User: What is the target, and where does the nanobody sit on it?

Target sequence: MKEQRIKIDTEFIKLDQLLKLSNQVSTGGEAKVCILSEEVKVNGEIETRRGKKIRSGDKVEINGELIVVE

Starting nanobody: EVQLLESGGGEVQPGGSLRLSCAASGSISSNSKASWYRQAPGKQREWVSTIIPSGRPMYAESVKGRFTISRDNAKNTLYLQMSSLRAEDTAVYYCARYTSPPYGSEPRITYWGQGTLVTVKP

The predicted pose of the binder on its target:
């Protein structure tokens, strides 16, 4: 599984914003549909909340790729 | 270098159909995530549809049931079949392809085509 490492400068980033930051999606509307369609896992569990707070140490899986948040 | 070329735009009557194509050249995986976006005059670019590596399609609510995204991996070509077209579908349509950067530690790179104009007559 390919890994993508994303460093955040804040305490957290919302899941939809992380997907935009990583270029997994290009718009908020796209992020919303992707998350609601159960295409995204956070720390191994399907996440359907676009506003889920993602912190350093979290792992997000989308499209067979892993985003490691630092 | 990746190049994307959209085609298939044109003028159509309300209720009509068009099929857009986006041929990719260069070093990009034929089964990578691929998307269609559109931009009407004076509006922000909006997401239309995505096909993910598994082949599962996703659609914006405004086009669901009327548009079908598909791809031909052998030709590295993305399609958007549009039917039941309405005036609000008038826009320049862009394809986008996504790939990992060469170093693997940065956000994915997005490649954009130049766009193809779709006009739905009143």
């Amino acid at each position: 599984m390919k890994e993508q490492r994303i460093k955040i400068d804040t305490e957290f980033i919302k899941l939809d914003q992380l997907l935009k930051l990583s270029n997994q999606v290009s718009t908020g509307g796209e992020a919303k549909v992707c998350i609601l369609s159960e295409e995204v896992k956070v720390n191994g569990e399907i996440e359907t909340r676009r506003g889920k707070k993602i912190r350093s140490g979290d792992k997000v899986e989308i499209n067979g790729e892993l985003i490691v948040v630092e | 270098e990746v190049q994307l070329l959209e085609s298939g735009g044109g003028e159509v009557q309300p209720g009509g159909s068009l099929r857009l194509s986006c041929a990719a050249s260069g070093s990009i995986s034929s089964n990578s995530k691929a998307s269609w976006y559109r931009q009407a005059p004076g509006k922000q670019r909006e997401w239309v549809s995505t096909i993910i590596p598994s082949g599962r399609p996703m659609y914006a609510e405004s086009v669901k049931g009327r548009f079908t995204i598909s791809r031909d991996n052998a030709k590295n070509t993305l399609y958007l079949q549009m039917s039941s077209l309405r005036a609000e579908d008038t826009a320049v349509y862009y394809c986008a392809r996504y790939t990992s950067p060469p170093y693997g530690s940065e956000p994915r790179i997005t490649y954009w085509g130049q766009g193809t104009l779709v006009t739905v007559k009143p």

Reply: The target is YaaA, a bacterial S4 domain protein. Its site includes the Asn23 to Thr27 loop, a helix carrying Glu30, Val33 and Cys34, and nearby Glu39, Asn63 and Glu65. All structures and binding outcomes here are computed predictions, not measurements.

User: Binder Lys33, in CDR1, forms a salt bridge with target Glu30 and a hydrogen bond to the Gln24 backbone. Does K33R give the target a stronger partner?

Reply: No, a weaker one is predicted, with no reliable pose. Arginine keeps the charge, so its bulkier tip may be the problem.

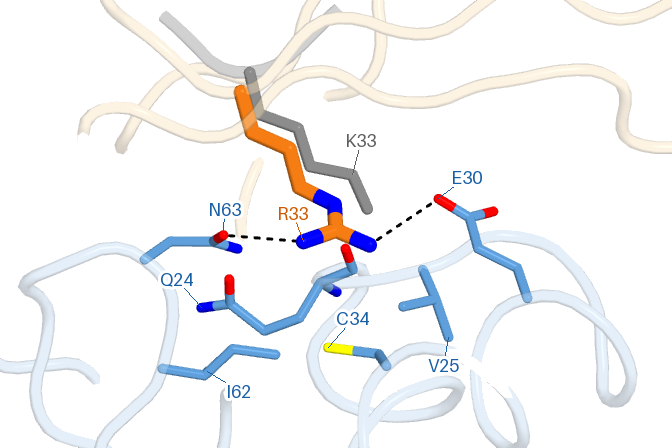
K33R near target Gln24 and Glu30, with the old side chain gray, the new one orange and target residues blue. The close-ups each come from a single predicted structure, whose polar contacts are dashed; the text goes by what most predictions agree on, which may be fewer bonds.

User: Binder Arg56, in CDR2, lies against target Glu39 in a salt bridge. How does predicted affinity change with R56G?

Reply: It falls sharply, and the binder's placement becomes uncertain. Glycine offers neither charge nor packing, and may also loosen the loop.

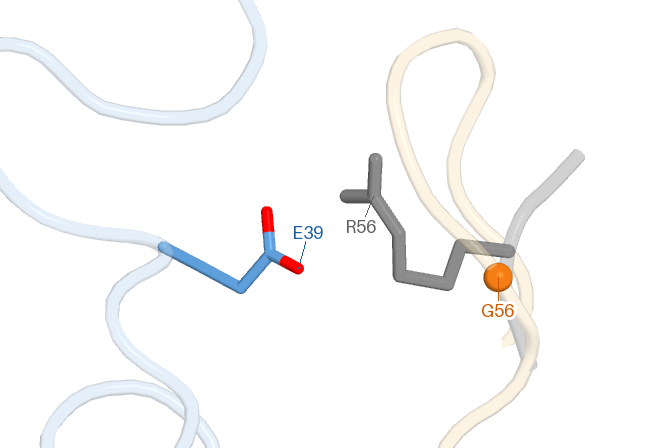
R56G laid onto the earlier pose, beside target Glu39.

User: Binder Met58, in CDR2, rests on target Val33 and Cys34. Does M58Y make the binder less effective?

Reply: Yes, far less effective in the prediction, with no dependable pose. A rigid ring probably fits this helix surface worse than flexible methionine.

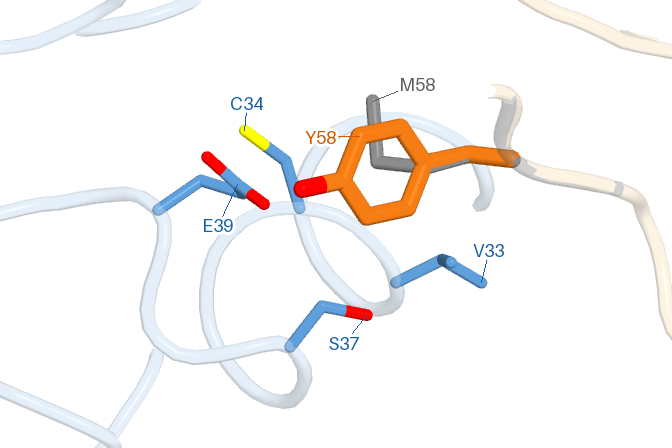
M58Y laid onto the earlier pose, near target Val33 and Cys34.

User: Binder Ile52, in CDR2, touches target Asn63. Does I52H make a stronger partner?

Reply: No, a much weaker one is expected, and no clear binding arrangement emerges. Histidine's flat, polar ring may be a poor substitute for branched hydrocarbon here.

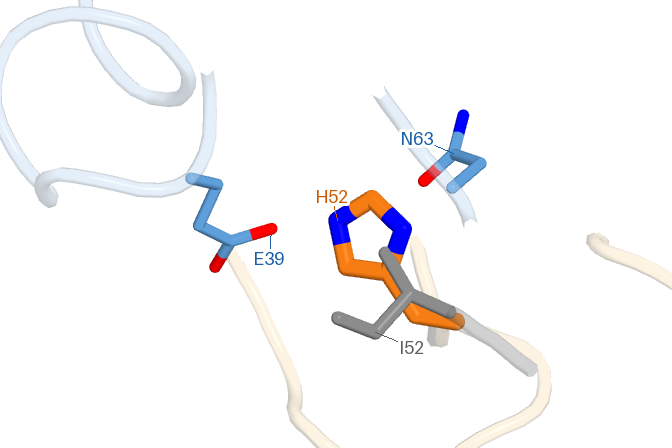
I52H near target Glu39 and Asn63.

User: Binder Thr50, in CDR2, hydrogen-bonds to target Glu30. Describe the effect of T50N.

Reply: Predicted affinity holds steady. Asparagine keeps that bond, which probably explains the tie despite some contact shifts elsewhere. The starting design remains the running best.

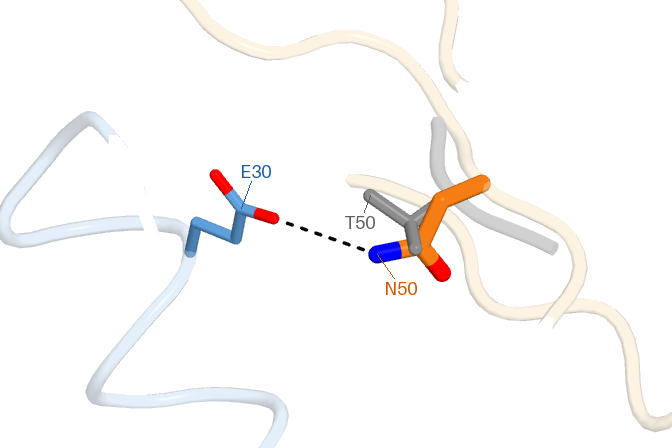
T50N beside target Glu30.

User: Binder Gly104, in CDR3, only grazes target Glu3, Gln4 and Arg5. Does G104P make binding less effective?

Reply: No, it is predicted to be more effective, and the swap is carried forward. Pro104 packs against target Glu3 and Arg5, with a backbone-to-backbone hydrogen bond to the latter, while binder Ser100 reaches target Lys2. Proline may hold the loop in a shape that pairs with this strand.

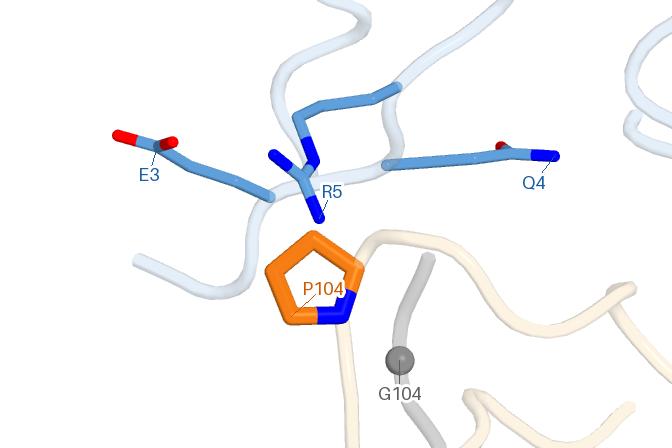
G104P beside target Glu3, Gln4 and Arg5.

User: Binder Thr110, in CDR3, hydrogen-bonds to target Asn23. Does T110V give a stronger partner than the running best?

Reply: Yes, a stronger one by prediction, so it is kept. Val110 packs against target Asn23, and binder Tyr98 settles onto target Asn23 and Val25, although binder Ile52 and Pro53 leave target Asn63 and binder Tyr37 loses its bond to target Ser26. Replacing a hydroxyl with a methyl seems to improve packing around the target loop.

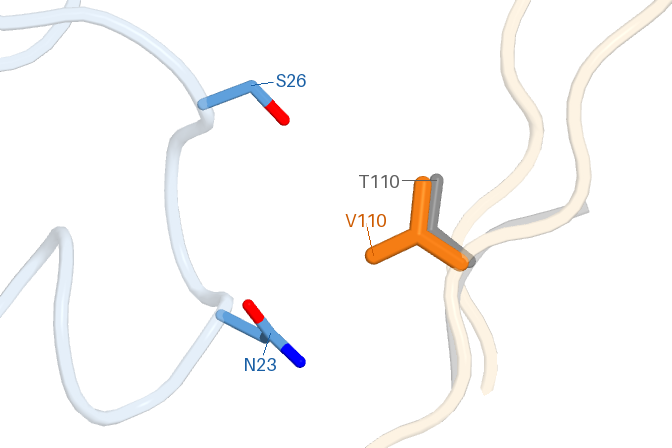
T110V near target Asn23 and Ser26.

User: Binder Ser100, in CDR3, now touches target Lys2 and hydrogen-bonds to Glu65. What does S100P do to affinity?

Reply: Predicted affinity stays level. Proline packs against both target residues, perhaps offsetting the lost hydrogen bond. The running best keeps serine.

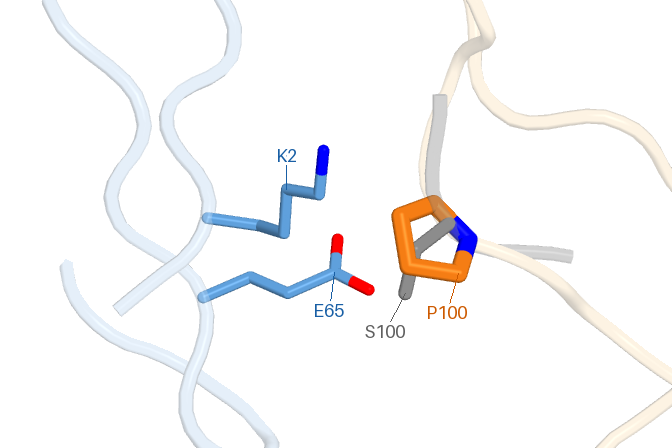
S100P near target Lys2 and Glu65.

User: Binder Tyr103, in CDR3, has no lasting target contact. Is the binder less effective with Y103T?

Reply: No, about equally effective as modelled, and the swap is not kept. Threonine merely brushes target Glu3, so this side chain probably contributes little.

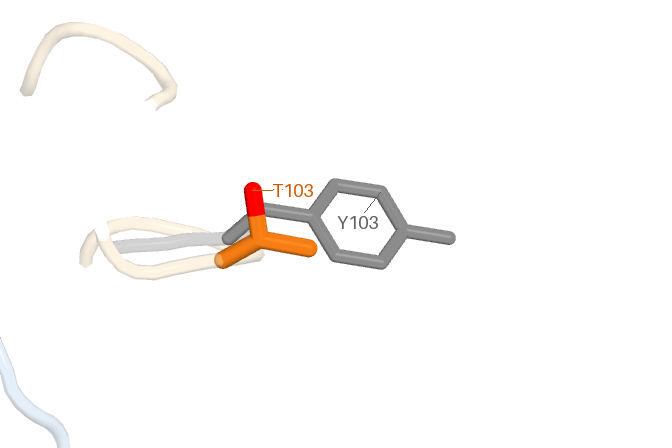
Y103T, with no target residue close enough to be drawn.

User: Binder Val110 sits against target Asn23. Does V110A give the target a stronger partner?

Reply: No, a far weaker one is predicted. Alanine hardly reaches Asn23, and binder Tyr98 loses its packing on target Asn23 and Val25. Together with the threonine comparison, this step suggests that the position needs both bulk and nonpolar character.

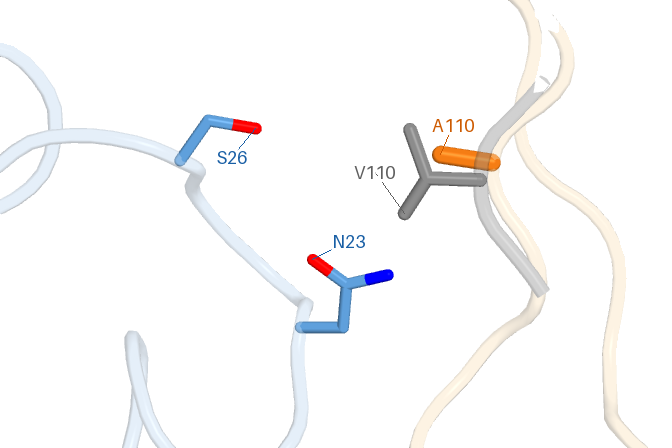
V110A near target Asn23 and Ser26.

User: Binder Arg108, in CDR3, lies along target Asn23 and Gln24, bonds to Asn23 through its backbone and forms a salt bridge with Glu65. How does affinity respond to R108N?

Reply: Predicted affinity falls. The binder adopts a different pose, with the Asn108 backbone bonding to target Asn63. A short, neutral side chain probably replaces neither arginine's packing nor its charge.

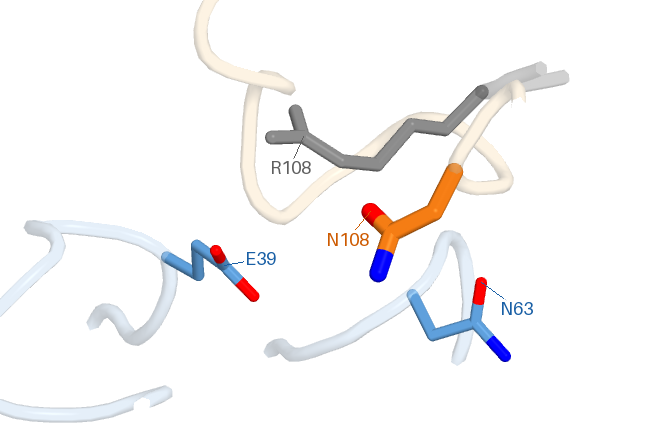
R108N near target Glu39 and Asn63, with the old binder laid onto the new pose.

User: Binder Tyr98, in CDR3, contacts target Asn23 and Val25 and hydrogen-bonds to Ser26. Does Y98I leave the binder less effective?

Reply: Yes, much less effective by prediction, and the model finds no convincing pose. Isoleucine lacks the ring and hydroxyl that likely let tyrosine pack and bond at once.

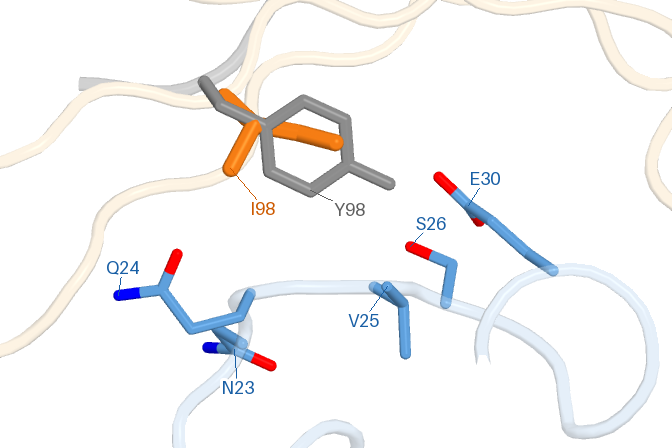
Y98I laid onto the earlier pose, near target Asn23, Val25 and Ser26.

User: Binder Pro101, in CDR3, skims target Lys2, Gln4 and Glu65, while binder Arg108 holds target Asn23, Gln24 and Glu65. Do P101Q and R108L together make a stronger partner?

Reply: No, an equivalent one is expected, so neither is kept. Gln101 makes no stable contact. Leu108 loses the salt bridge but packs against target Gln4, Asn23 and Gln24, with backbone bonds to Ser22 and Asn23. Packing may therefore stand in for charge at position 108, though the paired swaps leave that uncertain.

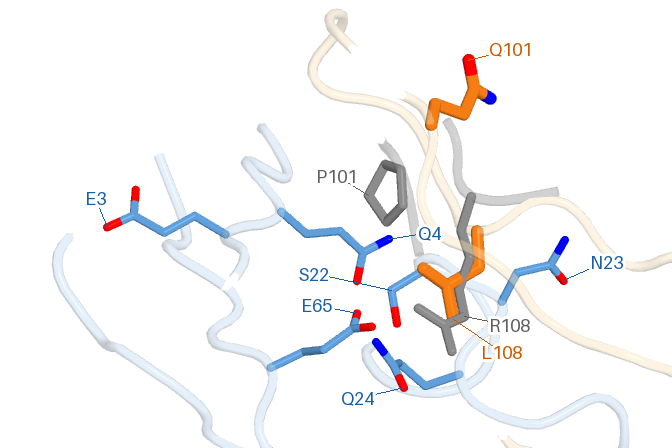
R108L and P101Q near target Gln4, Asn23, Gln24 and Glu65.

User: In the running best, binder Met58 touches target Cys34. Describe the change in affinity with M58F.

Reply: Predicted affinity drops. The pose changes, placing Phe58 against target Lys32, Val33 and Leu36. Since tyrosine also fares badly, the ring itself is probably a poor fit.

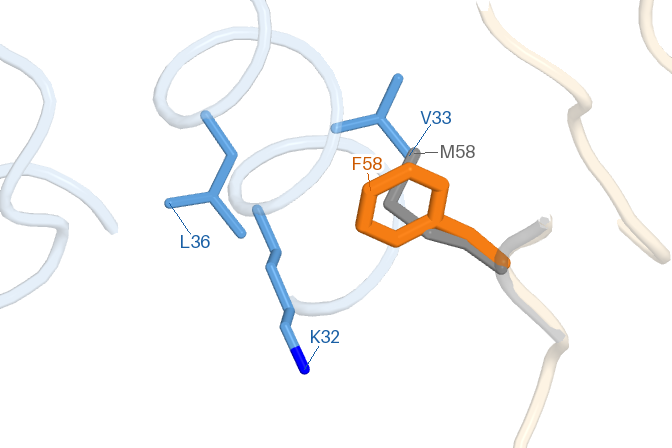
M58F near target Lys32, Val33 and Leu36, with the old binder laid onto the new pose.

User: Binder Lys33 still engages target Glu30 and the Gln24 backbone, while binder Ile109, in CDR3, has no consistent contact. Do K33N and I109L make binding less effective?

Reply: No, far more effective in the prediction, and both join the running best. Asn33 hydrogen-bonds to target Glu30, Asn63 and the Gln24 backbone, whereas Leu109 only grazes target Asn23. Binder Ser35 gains a bond to target Glu30, binder Tyr37 gains one to the target's Ser26 backbone, and binder Asn31 meets target Glu65. A compact amide may allow a fuller hydrogen-bond network, but neither swap appears alone, so the credit belongs to the pair.

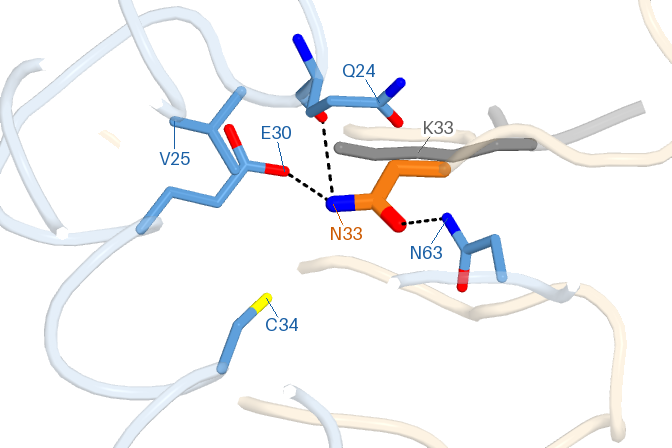
K33N near target Gln24, Glu30 and Asn63.

User: Binder Ser105, in CDR3, scarcely touches target Arg5. Does S105Y make a stronger partner?

Reply: No, a much weaker one is predicted. Tyr105 packs against target Arg5 and Glu70 and hydrogen-bonds to the latter, but binder Asn31 loses target Glu65 and binder Pro104 loses target Glu3. The ring may displace the loop, though the contacts do not clearly explain so large a drop.

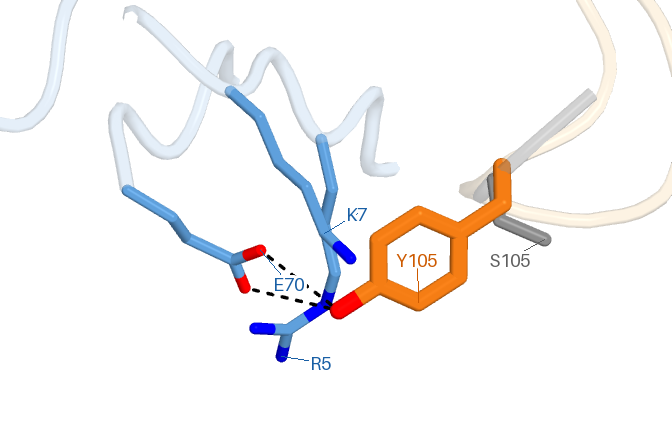
S105Y near target Arg5, Lys7 and Glu70.

User: Which design ranks highest overall?

Reply: The one carrying G104P, T110V, K33N and I109L. It is predicted to bind far better than the start, with a confidently modelled interface.

Its sequence: EVQLLESGGGEVQPGGSLRLSCAASGSISSNSNASWYRQAPGKQREWVSTIIPSGRPMYAESVKGRFTISRDNAKNTLYLQMSSLRAEDTAVYYCARYTSPPYPSEPRLVYWGQGTLVTVKP

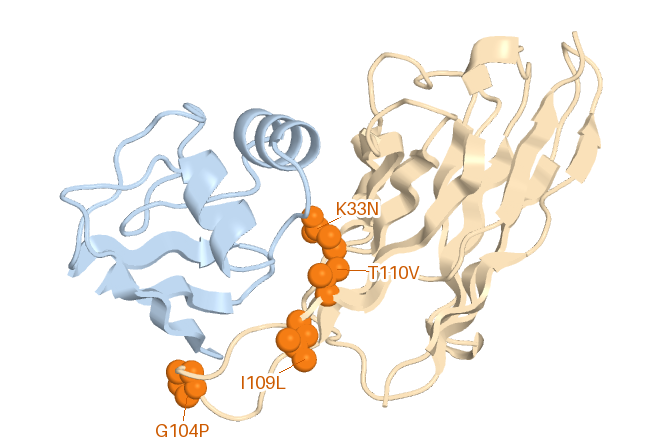
The whole final complex, with the target pale blue, the binder pale orange and side chains that differ from the start as orange spheres.

User: What does this target want from a binder?

Reply: The predictions favor neutral hydrogen-bond donors around target Glu30, supplied by binder Asn33, Ser35, Tyr37 and Thr50. At the target's Asn23 to Ser26 loop, they favor binder Tyr98 and a branched, nonpolar Val110. Valine's role may be partly indirect, since its own target contact does not persist in the final model.

Around that center, the predictions favor flexible Met58 on the target helix, positive Arg56 at target Glu39 and rigid Pro104 beside the target's N-terminal strand. Binder position 108 appears to need enough hydrocarbon to cover target Asn23 and Gln24. The binder's framework residues Trp47 and Trp112 add packing, though no swap tests them.

On the binder, the predictions argue against aromatic rings at 58, tyrosine at 105, histidine at 52 and arginine at 33. They also disfavor cutting back to glycine at 56, isoleucine at 98, asparagine at 108 or alanine at 110.